User: The target is a DUF4625 domain-containing protein from Alistipes: MKKWFLFLIFIACAIPSCELKEVGPEQTTFPVITDEGATIEDGGRVSSVQKVYVQANISNQYGAFYAQVKYDVKWTDKNGVEHTEQKSTNAYYFKATSDTVFYEAIIPAQKAGSTVYWLIVVTNENGLSSVTEAQQYSVYAI

The starting design is an 83-residue minibinder: MSDSYPKTIMEFEKDDDYKVSVQENDPDTYDVKIKIDGKITQIIEVKKKKKSKLIDPDKVLRTLSILDPDYKGYKLIEEEVLQ

The two are predicted to dock like this:
């Protein structure tokens, strides 16, 4: 599958700070996340009935991949004990341009009093992953 | 390999034999290298939210805690900003 693609990748690298390394026939490069966003700002607040929509913009130059959102839900119970629930949801392809593939994910509504810490993971077919930095939001009662 | 901008190097420890080294080599990303028994077992590339911003250890710790399902608390053991 990749023999002549490796030739093309090697020859086609024109950017001075090229991220592609010269690595024999089995070249390994990380997925490139070009942008990310959500329906809430980092440090923002949502209600206990709101879903949070998350988007990842990924360069289409670096092979096939999948994406997911990993998130921790933290809350303190009535006895003052802190809990963390570690969850994930798949991100799904929804469009592409000539340069960029767009993935969308939905973080389900969480119970009031929770804080959600989340990031996007993108993994290529060779098992290399790129992630966004963690972001967070808090959840209030309606 | 020249000094193109401030480089941040950090090391975190989860256990005596489980360490994570973080290295900022590029305006857009930094590398997270997981070392088990002194051997790098995984490299993860982290996309910075803001280009050329110095890496915040607290943000790195939060990111690690999401990525590691067995999180018991990483501790920063070394930080160096190369200029």
């Amino acid at each position: 599958m990749k023999k002549w693609f490796l030739f093309l990748i090697f020859i086609a690298c024109a950017i001075p700070s090229c991220e592609l390394k010269e690595v024999g026939p089995e070249q390994t490069t990380f997925p490139v996340i070009t942008d990310e966003g959500a329906t809430i700002e980092d440090g923002g607040r949502v209600s206990s009935v709101q879903k949070v929509y998350v988007q990842a913009n990924i360069s289409n130059q670096y092979g096939a991949f999948y994406a997911q959102v990993k998130y921790d839900v933290k809350w303190t119970d009535k006895n003052g004990v802190e809990h963390t629930e570690q969850k994930s949801t798949n991100a799904y392809y929804f469009k592409a341009t000539s340069d960029t593939v767009f993935y969308e994910a939905i973080i389900p509504a969480q119970k009031a009093g929770s804080t959600v810490y989340w990031l996007i993971v993108v993994t290529n077919e060779n098992g290399l992953s790129s992630v966004t930095e963690a972001q967070q939001y808090s959840v209030y009662a309606i | 390999m020249s000094d193109s901008y401030p480089k941040t190097i950090m090391e975190f420890e989860k256990d005596d034999d489980y360490k994570v080294s973080v290295q900022e080599n590029d305006p857009d990303t930094y590398d997270v290298k997981i070392k088990i028994d002194g051997k790098i077992t995984q490299i993860i590339e982290v996309k910075k939210k803001k280009k050329s911003k110095l890496i915040d250890p607290d943000k790195v710790l939060r990111t690690l805690s999401i990525l590691d399902p067995d999180y018991k608390g990483y501790k920063l053991i070394e930080e160096e900003v190369l200029q």

Where do they meet?

Reply: The binder's fourth strand pairs with the target strand carrying Ser129 and Val131, while its helix lies across target Tyr117, Leu119 and Ala134. Binder Lys49 and Lys59 form salt bridges with target Glu36 and Asp42, respectively. All structures here are modeled, so every effect on binding is a prediction, not a measurement.

User: Binder Ile44, on the pairing strand, touches target Val131, and helix residue Leu67 touches target Leu119 and Val131. What do p.Ile44Val and p.Leu67Phe do together?

Reply: The candidate ranks worse than the start. Both new side chains meet target Val131, but position 67 leaves Leu119, and binder Ser65 loses its backbone hydrogen bond to target Gln86. Neither mutation can be blamed individually.

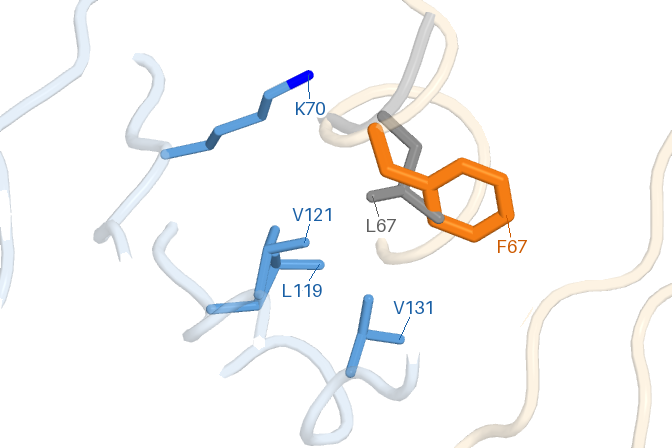
Mutation p.Leu67Phe, old side chain gray and new orange, with target Leu119, Val121 and Val131 in blue. Here and below, any dashes link polar atoms that lie close in one sampled model; the text goes by what most predictions agree on, which may be fewer bonds.

User: What about p.Glu45Asn? This strand glutamate rests against target Phe30 and Ser130 and pairs its backbone with Ser129 and Val131.

Reply: It ranks better and becomes the best design so far. Asparagine makes the same contacts, so they don't explain the gain; a shorter, uncharged side chain may suit the spot beside target Phe30.

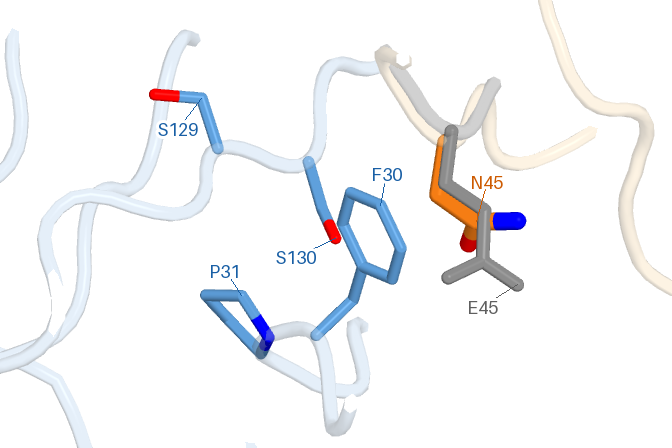
Mutation p.Glu45Asn beside target Phe30, Ser129 and Ser130.

User: Binder Ile66, in the helix, contacts target Lys70, Tyr117, Trp118, Leu119 and Ala134. How does p.Ile66Leu fare?

Reply: It is predicted to be neutral and isn't kept. Leucine trades target Lys70 for Tyr71 and Asp72 and retains the rest, probably filling the site comparably.

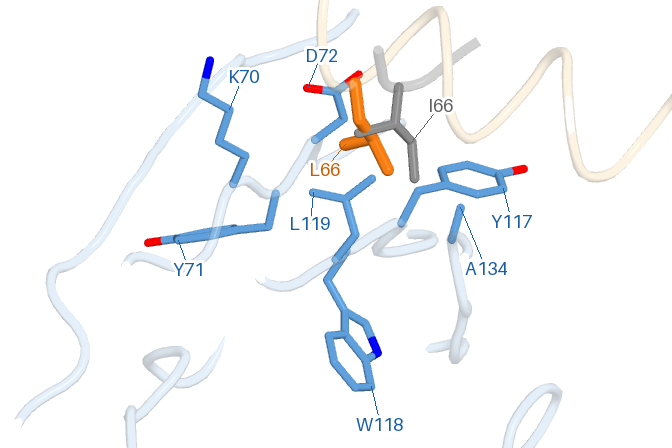
Mutation p.Ile66Leu among target Lys70, Asp72, Tyr117 and Leu119.

User: And p.Ile66His at that site, with p.Ile43Val where the binder strand meets target Phe30?

Reply: This scores far below the best design so far. Val43 keeps its contact, but the binder shifts, His66 lacks the contact with target Ala134, and binder Leu67 leaves target Leu119 and Val131. A polar ring may suit this hydrophobic patch poorly, though its effect isn't isolated.

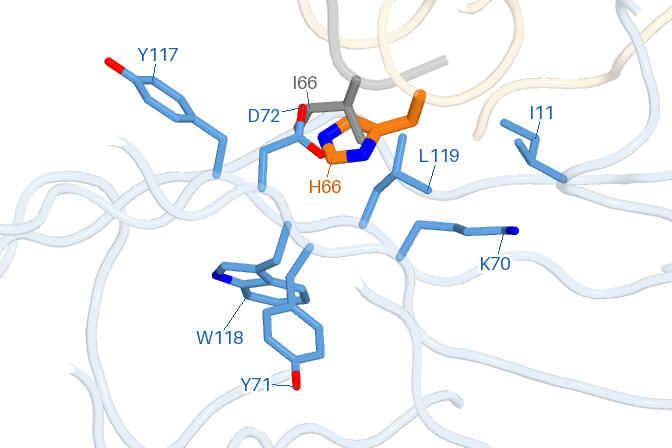
Mutation p.Ile66His with target Lys70, Asp72, Tyr117 and Leu119.

User: What happens with p.Ile44Lys, replacing the isoleucine against target Val131?

Reply: The candidate is predicted to bind far worse. Lysine only grazes target Val131, and the binder docks differently. A flexible, charged side chain is probably a poor substitute for hydrophobic packing here.

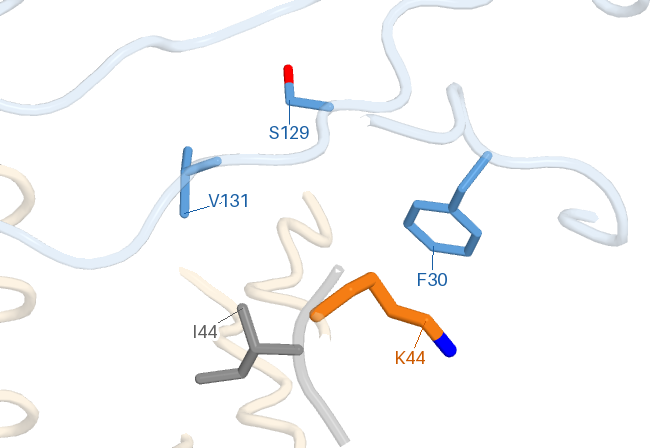
Mutation p.Ile44Lys near target Phe30, Ser129 and Val131.

User: Binder Asn45 lies against target Phe30 and Ser130. Helix residue Arg62 touches target Tyr117 and Ala134, near the similarly charged Lys74. What of p.Asn45Ile with p.Arg62Ile?

Reply: The pair is computed to be strongly unfavorable. No reliable placement of the binder emerges, so contacts cannot show which polar-to-hydrophobic swap matters.

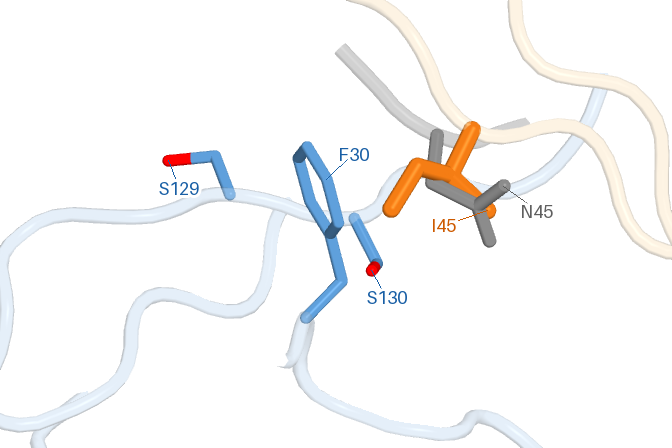
Mutation p.Asn45Ile, overlaid on the earlier pose, with target Phe30, Ser129 and Ser130.

User: Binder Tyr30, on the third strand, touches and hydrogen-bonds to target Glu133. What if p.Tyr30Arg accompanies p.Ile43Val, beside target Phe30?

Reply: That ranks far worse. Arg30 finds no lasting partner, and the binder slips so that its Val43 pairs with the backbone of target Ser129 and Val131. Binder Lys47 also leaves target Ile33 and Thr34. Either original residue might help keep the strands aligned.

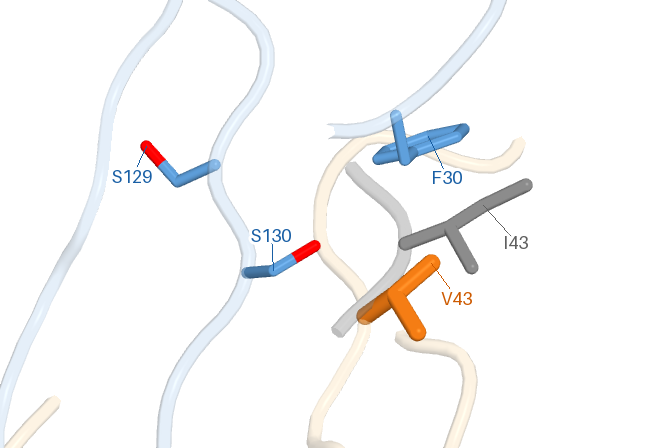
Mutation p.Ile43Val, with the old binder overlaid on the new pose, near target Phe30, Ser129 and Ser130.

User: How about p.Ile44Leu, at the contact with target Val131, plus p.Pro69Ala, at a loop proline that skims target Gln86?

Reply: Together they are predicted to be deleterious. Ala69 still skims target Gln86, but Leu44 leaves target Val131 and only brushes Ser129. Binder Asn45 gains a hydrogen bond to target Ser130, while binder Lys59 stops packing against target Glu133. Isoleucine's shape may matter at 44, beyond its hydrophobicity.

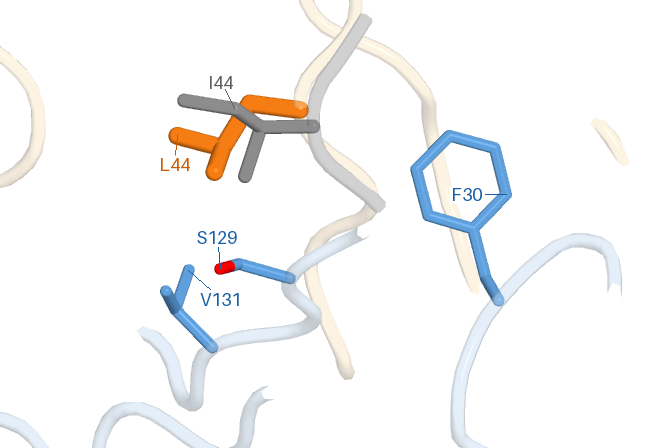
Mutation p.Ile44Leu near target Phe30, Ser129 and Val131.

User: Binder Arg62 and Ile66 both touch target Tyr117 and Ala134. What do p.Arg62Trp and p.Ile66Val give?

Reply: The ranking is about the same, and neither is retained. Trp62 removes the like-charge pairing with target Lys74 and reaches Gln136; Val66 gives up target Trp118 and Ala134 but meets Asp72. Gains and losses may cancel.

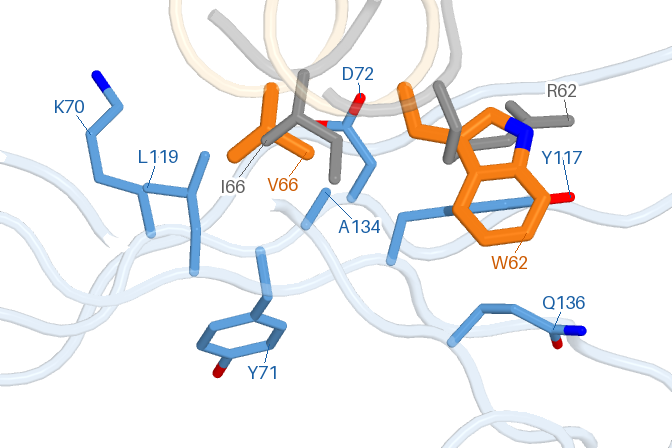
Mutations p.Arg62Trp and p.Ile66Val with target Asp72, Tyr117, Ala134 and Gln136.

User: Binder Lys47, on the pairing strand, lies against target Ile33 and Thr34, with backbone bonds to Val131 and Glu133. What does p.Lys47Ile do?

Reply: It is predicted to be neutral, so lysine stays. Isoleucine loses target Thr34 but preserves the Ile33 contact and the backbone pairing, suggesting that the charge is dispensable in this design.

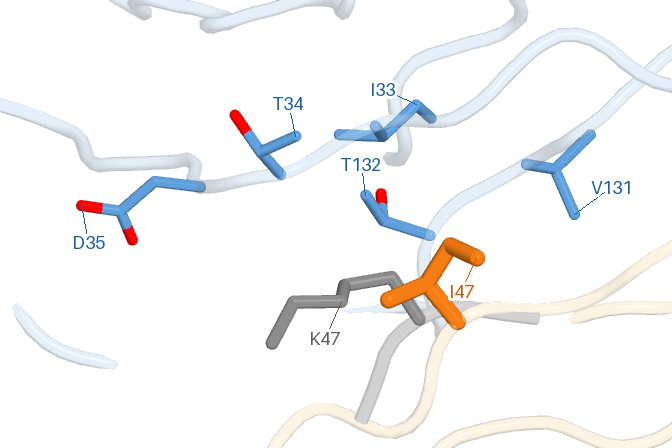
Mutation p.Lys47Ile beside target Ile33, Thr34 and Val131.

User: And p.Lys47Gln there, with p.Leu67Tyr where the helix touches target Leu119 and Val131?

Reply: This candidate ranks far worse. The binder moves, and Gln47 loses target Thr34 and the backbone bond to Glu133. Tyr67 exchanges target Leu119 for Val121, and its backbone bonds to target Lys70. Reduced strand pairing or a poorly accommodated hydroxyl could be responsible.

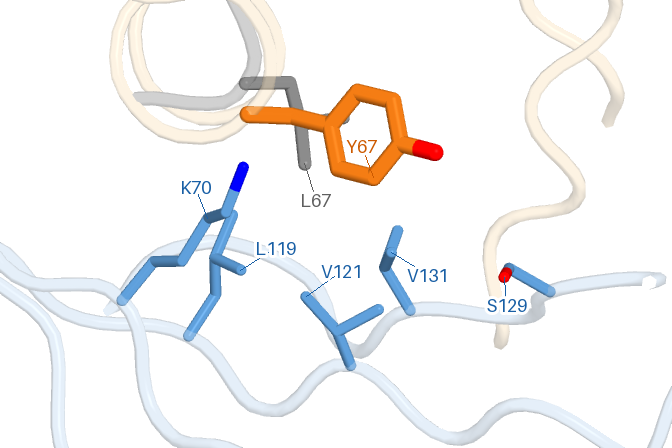
Mutation p.Leu67Tyr among target Lys70, Leu119, Val121 and Val131.

User: Binder Lys48, in a loop, hardly reaches target Glu133. How does p.Lys48Arg compare?

Reply: It scores about level with the best design so far and isn't adopted. Arginine does settle against target Glu133, but this peripheral contact seems to add little.

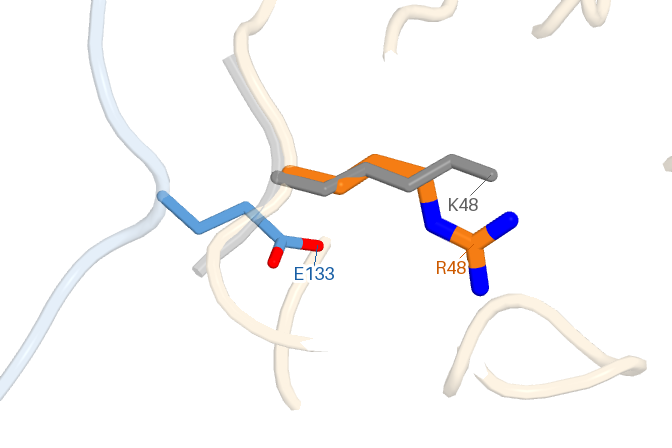
Mutation p.Lys48Arg beside target Glu133.

User: What about p.Asn45Gln, next to target Phe30 and Ser130, with p.Pro69Ser, at the glancing contact with target Gln86?

Reply: The predicted effect is neutral, and both are left behind. The contacts at both positions persist, suggesting that either uncharged amide can serve at 45.

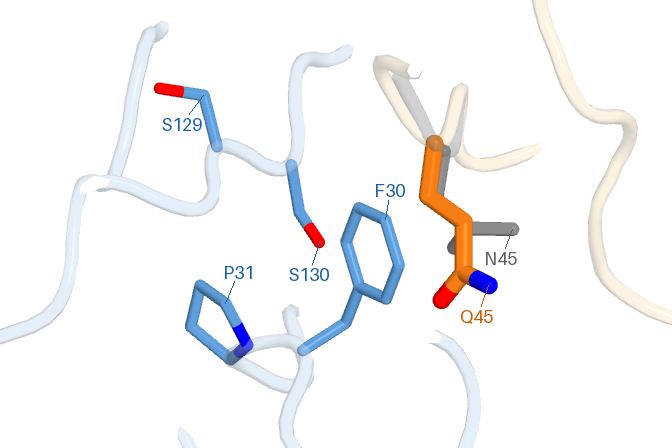
Mutation p.Asn45Gln beside target Phe30, Ser129 and Ser130.

User: Binder Ile66 and Leu67 share target Leu119 and also touch Ala134 and Val131, respectively. What happens when p.Ile66Val and p.Leu67Phe are combined?

Reply: The candidate is predicted to bind better, and both mutations join p.Glu45Asn in the best design so far. In a shifted pose, Val66 lets go of target Ala134, while Phe67 covers target Val121, Ser129 and Val131 and makes a backbone hydrogen bond to Lys70. Binder Pro69 now rests on target Gln86. Each mutation appears earlier with another partner and no gain, so the smaller valine may help accommodate the larger ring.

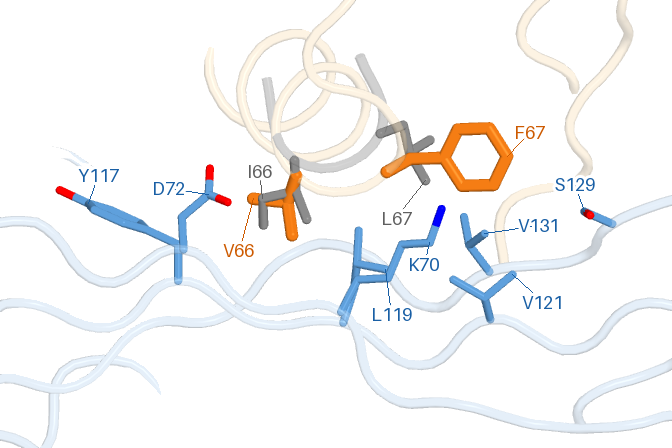
Mutations p.Ile66Val and p.Leu67Phe with target Lys70, Leu119, Val121, Ser129 and Val131.

User: With that proline against target Gln86, what does p.Pro69Ser do alone?

Reply: It scores below the best design so far. Serine hydrogen-bonds to target Gln86, but that apparently doesn't replace proline's packing or its stiffening of the loop.

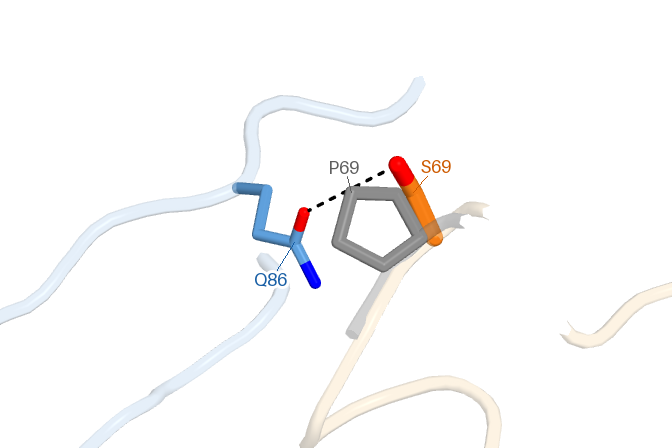
Mutation p.Pro69Ser beside target Gln86.

User: Suppose p.Pro69Ser comes with p.Lys72Arg, at a binder loop lysine that only brushes target Asp72, Thr84 and Gln86?

Reply: The pair ranks about even with the best design so far and isn't kept. Ser69 scarcely meets target Gln86, while Arg72 forms a salt bridge with target Asp72. Since serine alone is unfavorable, that bridge plausibly compensates.

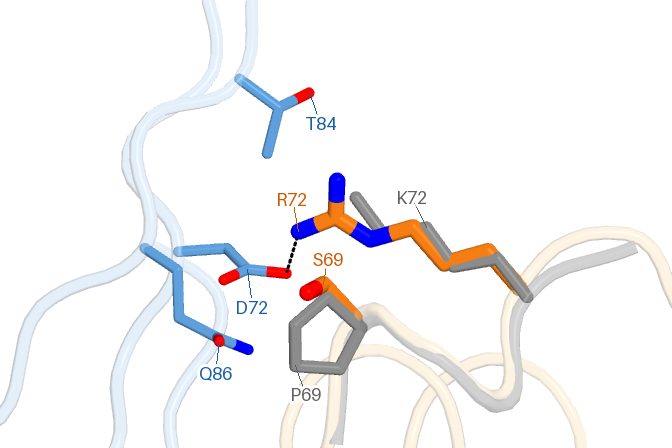
Mutations p.Pro69Ser and p.Lys72Arg with target Asp72, Thr84 and Gln86.

User: Binder Lys47 still touches target Ile33 and Thr34, while loop residue Ile55 has no consistent target contact. What about p.Lys47Ile with p.Ile55Val?

Reply: They are predicted to be strongly deleterious. Val55 makes no lasting contact, and Ile47 loses target Thr34 and the backbone bond to Glu133. Binder Ile43 leaves target Phe30, and binder Asn45 unpairs from target Ser129, so the strand seems to loosen. Given the earlier neutral result for p.Lys47Ile, the second mutation or the altered helix may make the difference.

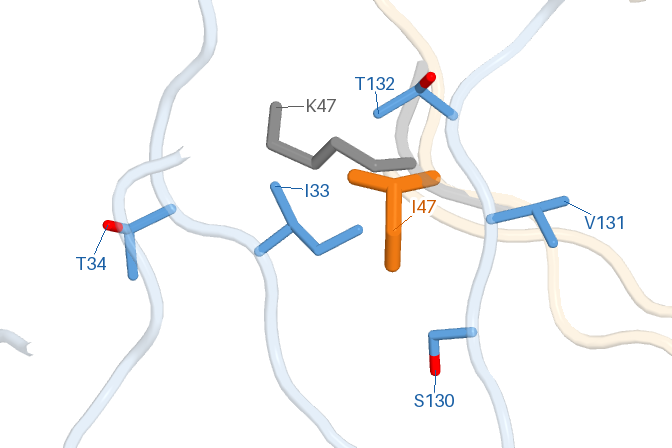
Mutation p.Lys47Ile near target Ile33, Thr34 and Val131.

User: Helix residue Thr63 touches target Leu119 and hydrogen-bonds to the backbone of Ala134. How does p.Thr63Tyr fare?

Reply: It ranks far worse, with no dependable model of the complex. Tyrosine is probably too bulky for this spot and unable to reproduce threonine's hydrogen bond.

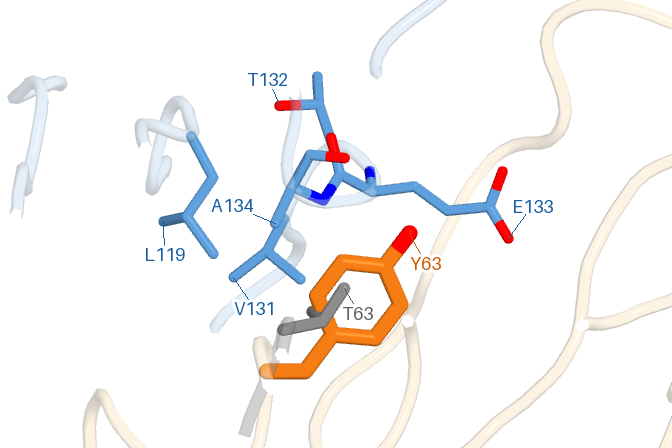
Mutation p.Thr63Tyr, overlaid on the earlier pose, with target Leu119, Val131 and Ala134.

User: Binder loop residues Leu54 and Tyr71 have no persistent target contacts. What do p.Leu54Tyr and p.Tyr71Leu do?

Reply: They leave the ranking essentially unchanged and aren't retained. Neither replacement engages the target, which likely explains it.

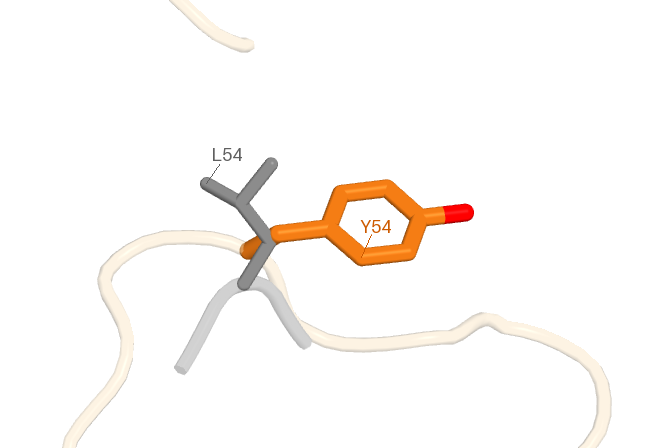
Mutation p.Leu54Tyr, with no target residue near enough to draw.

User: Which design is best overall?

Reply: The one carrying p.Glu45Asn, p.Ile66Val and p.Leu67Phe, which ranks better than the start and has a confidently predicted interface: MSDSYPKTIMEFEKDDDYKVSVQENDPDTYDVKIKIDGKITQIINVKKKKKSKLIDPDKVLRTLSVFDPDYKGYKLIEEEVLQ

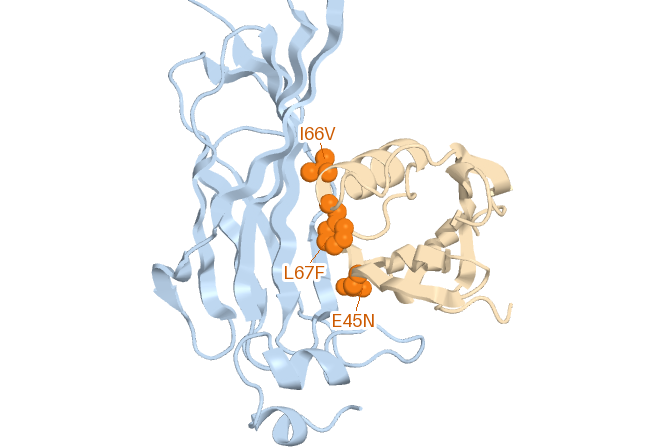
The final complex, target pale blue and binder pale orange, with side chains that differ from the start as orange spheres.

User: What does this target want from a binder?

Reply: The predictions favor a strand paired with the backbone of target Ser129, Val131 and Glu133. Along it, they favor isoleucines at binder positions 43 and 44, against target Phe30 and Val131, and an uncharged amide at 45. Lysine is the safer choice at 47. Binder Tyr30, Lys49 and Lys59 supply polar partners for the target's acidic residues, though their separate contributions are untested.

On the binder helix, the predictions favor a small hydrogen-bonding threonine at 63 and an aliphatic residue at 66, best as valine alongside phenylalanine at 67, followed by proline at 69 against target Gln86. They argue against charge at 44, bulk at 63 and combinations that disturb the strand pairing. Polar rings at 66 or 67 also look risky, although they appear only alongside other mutations.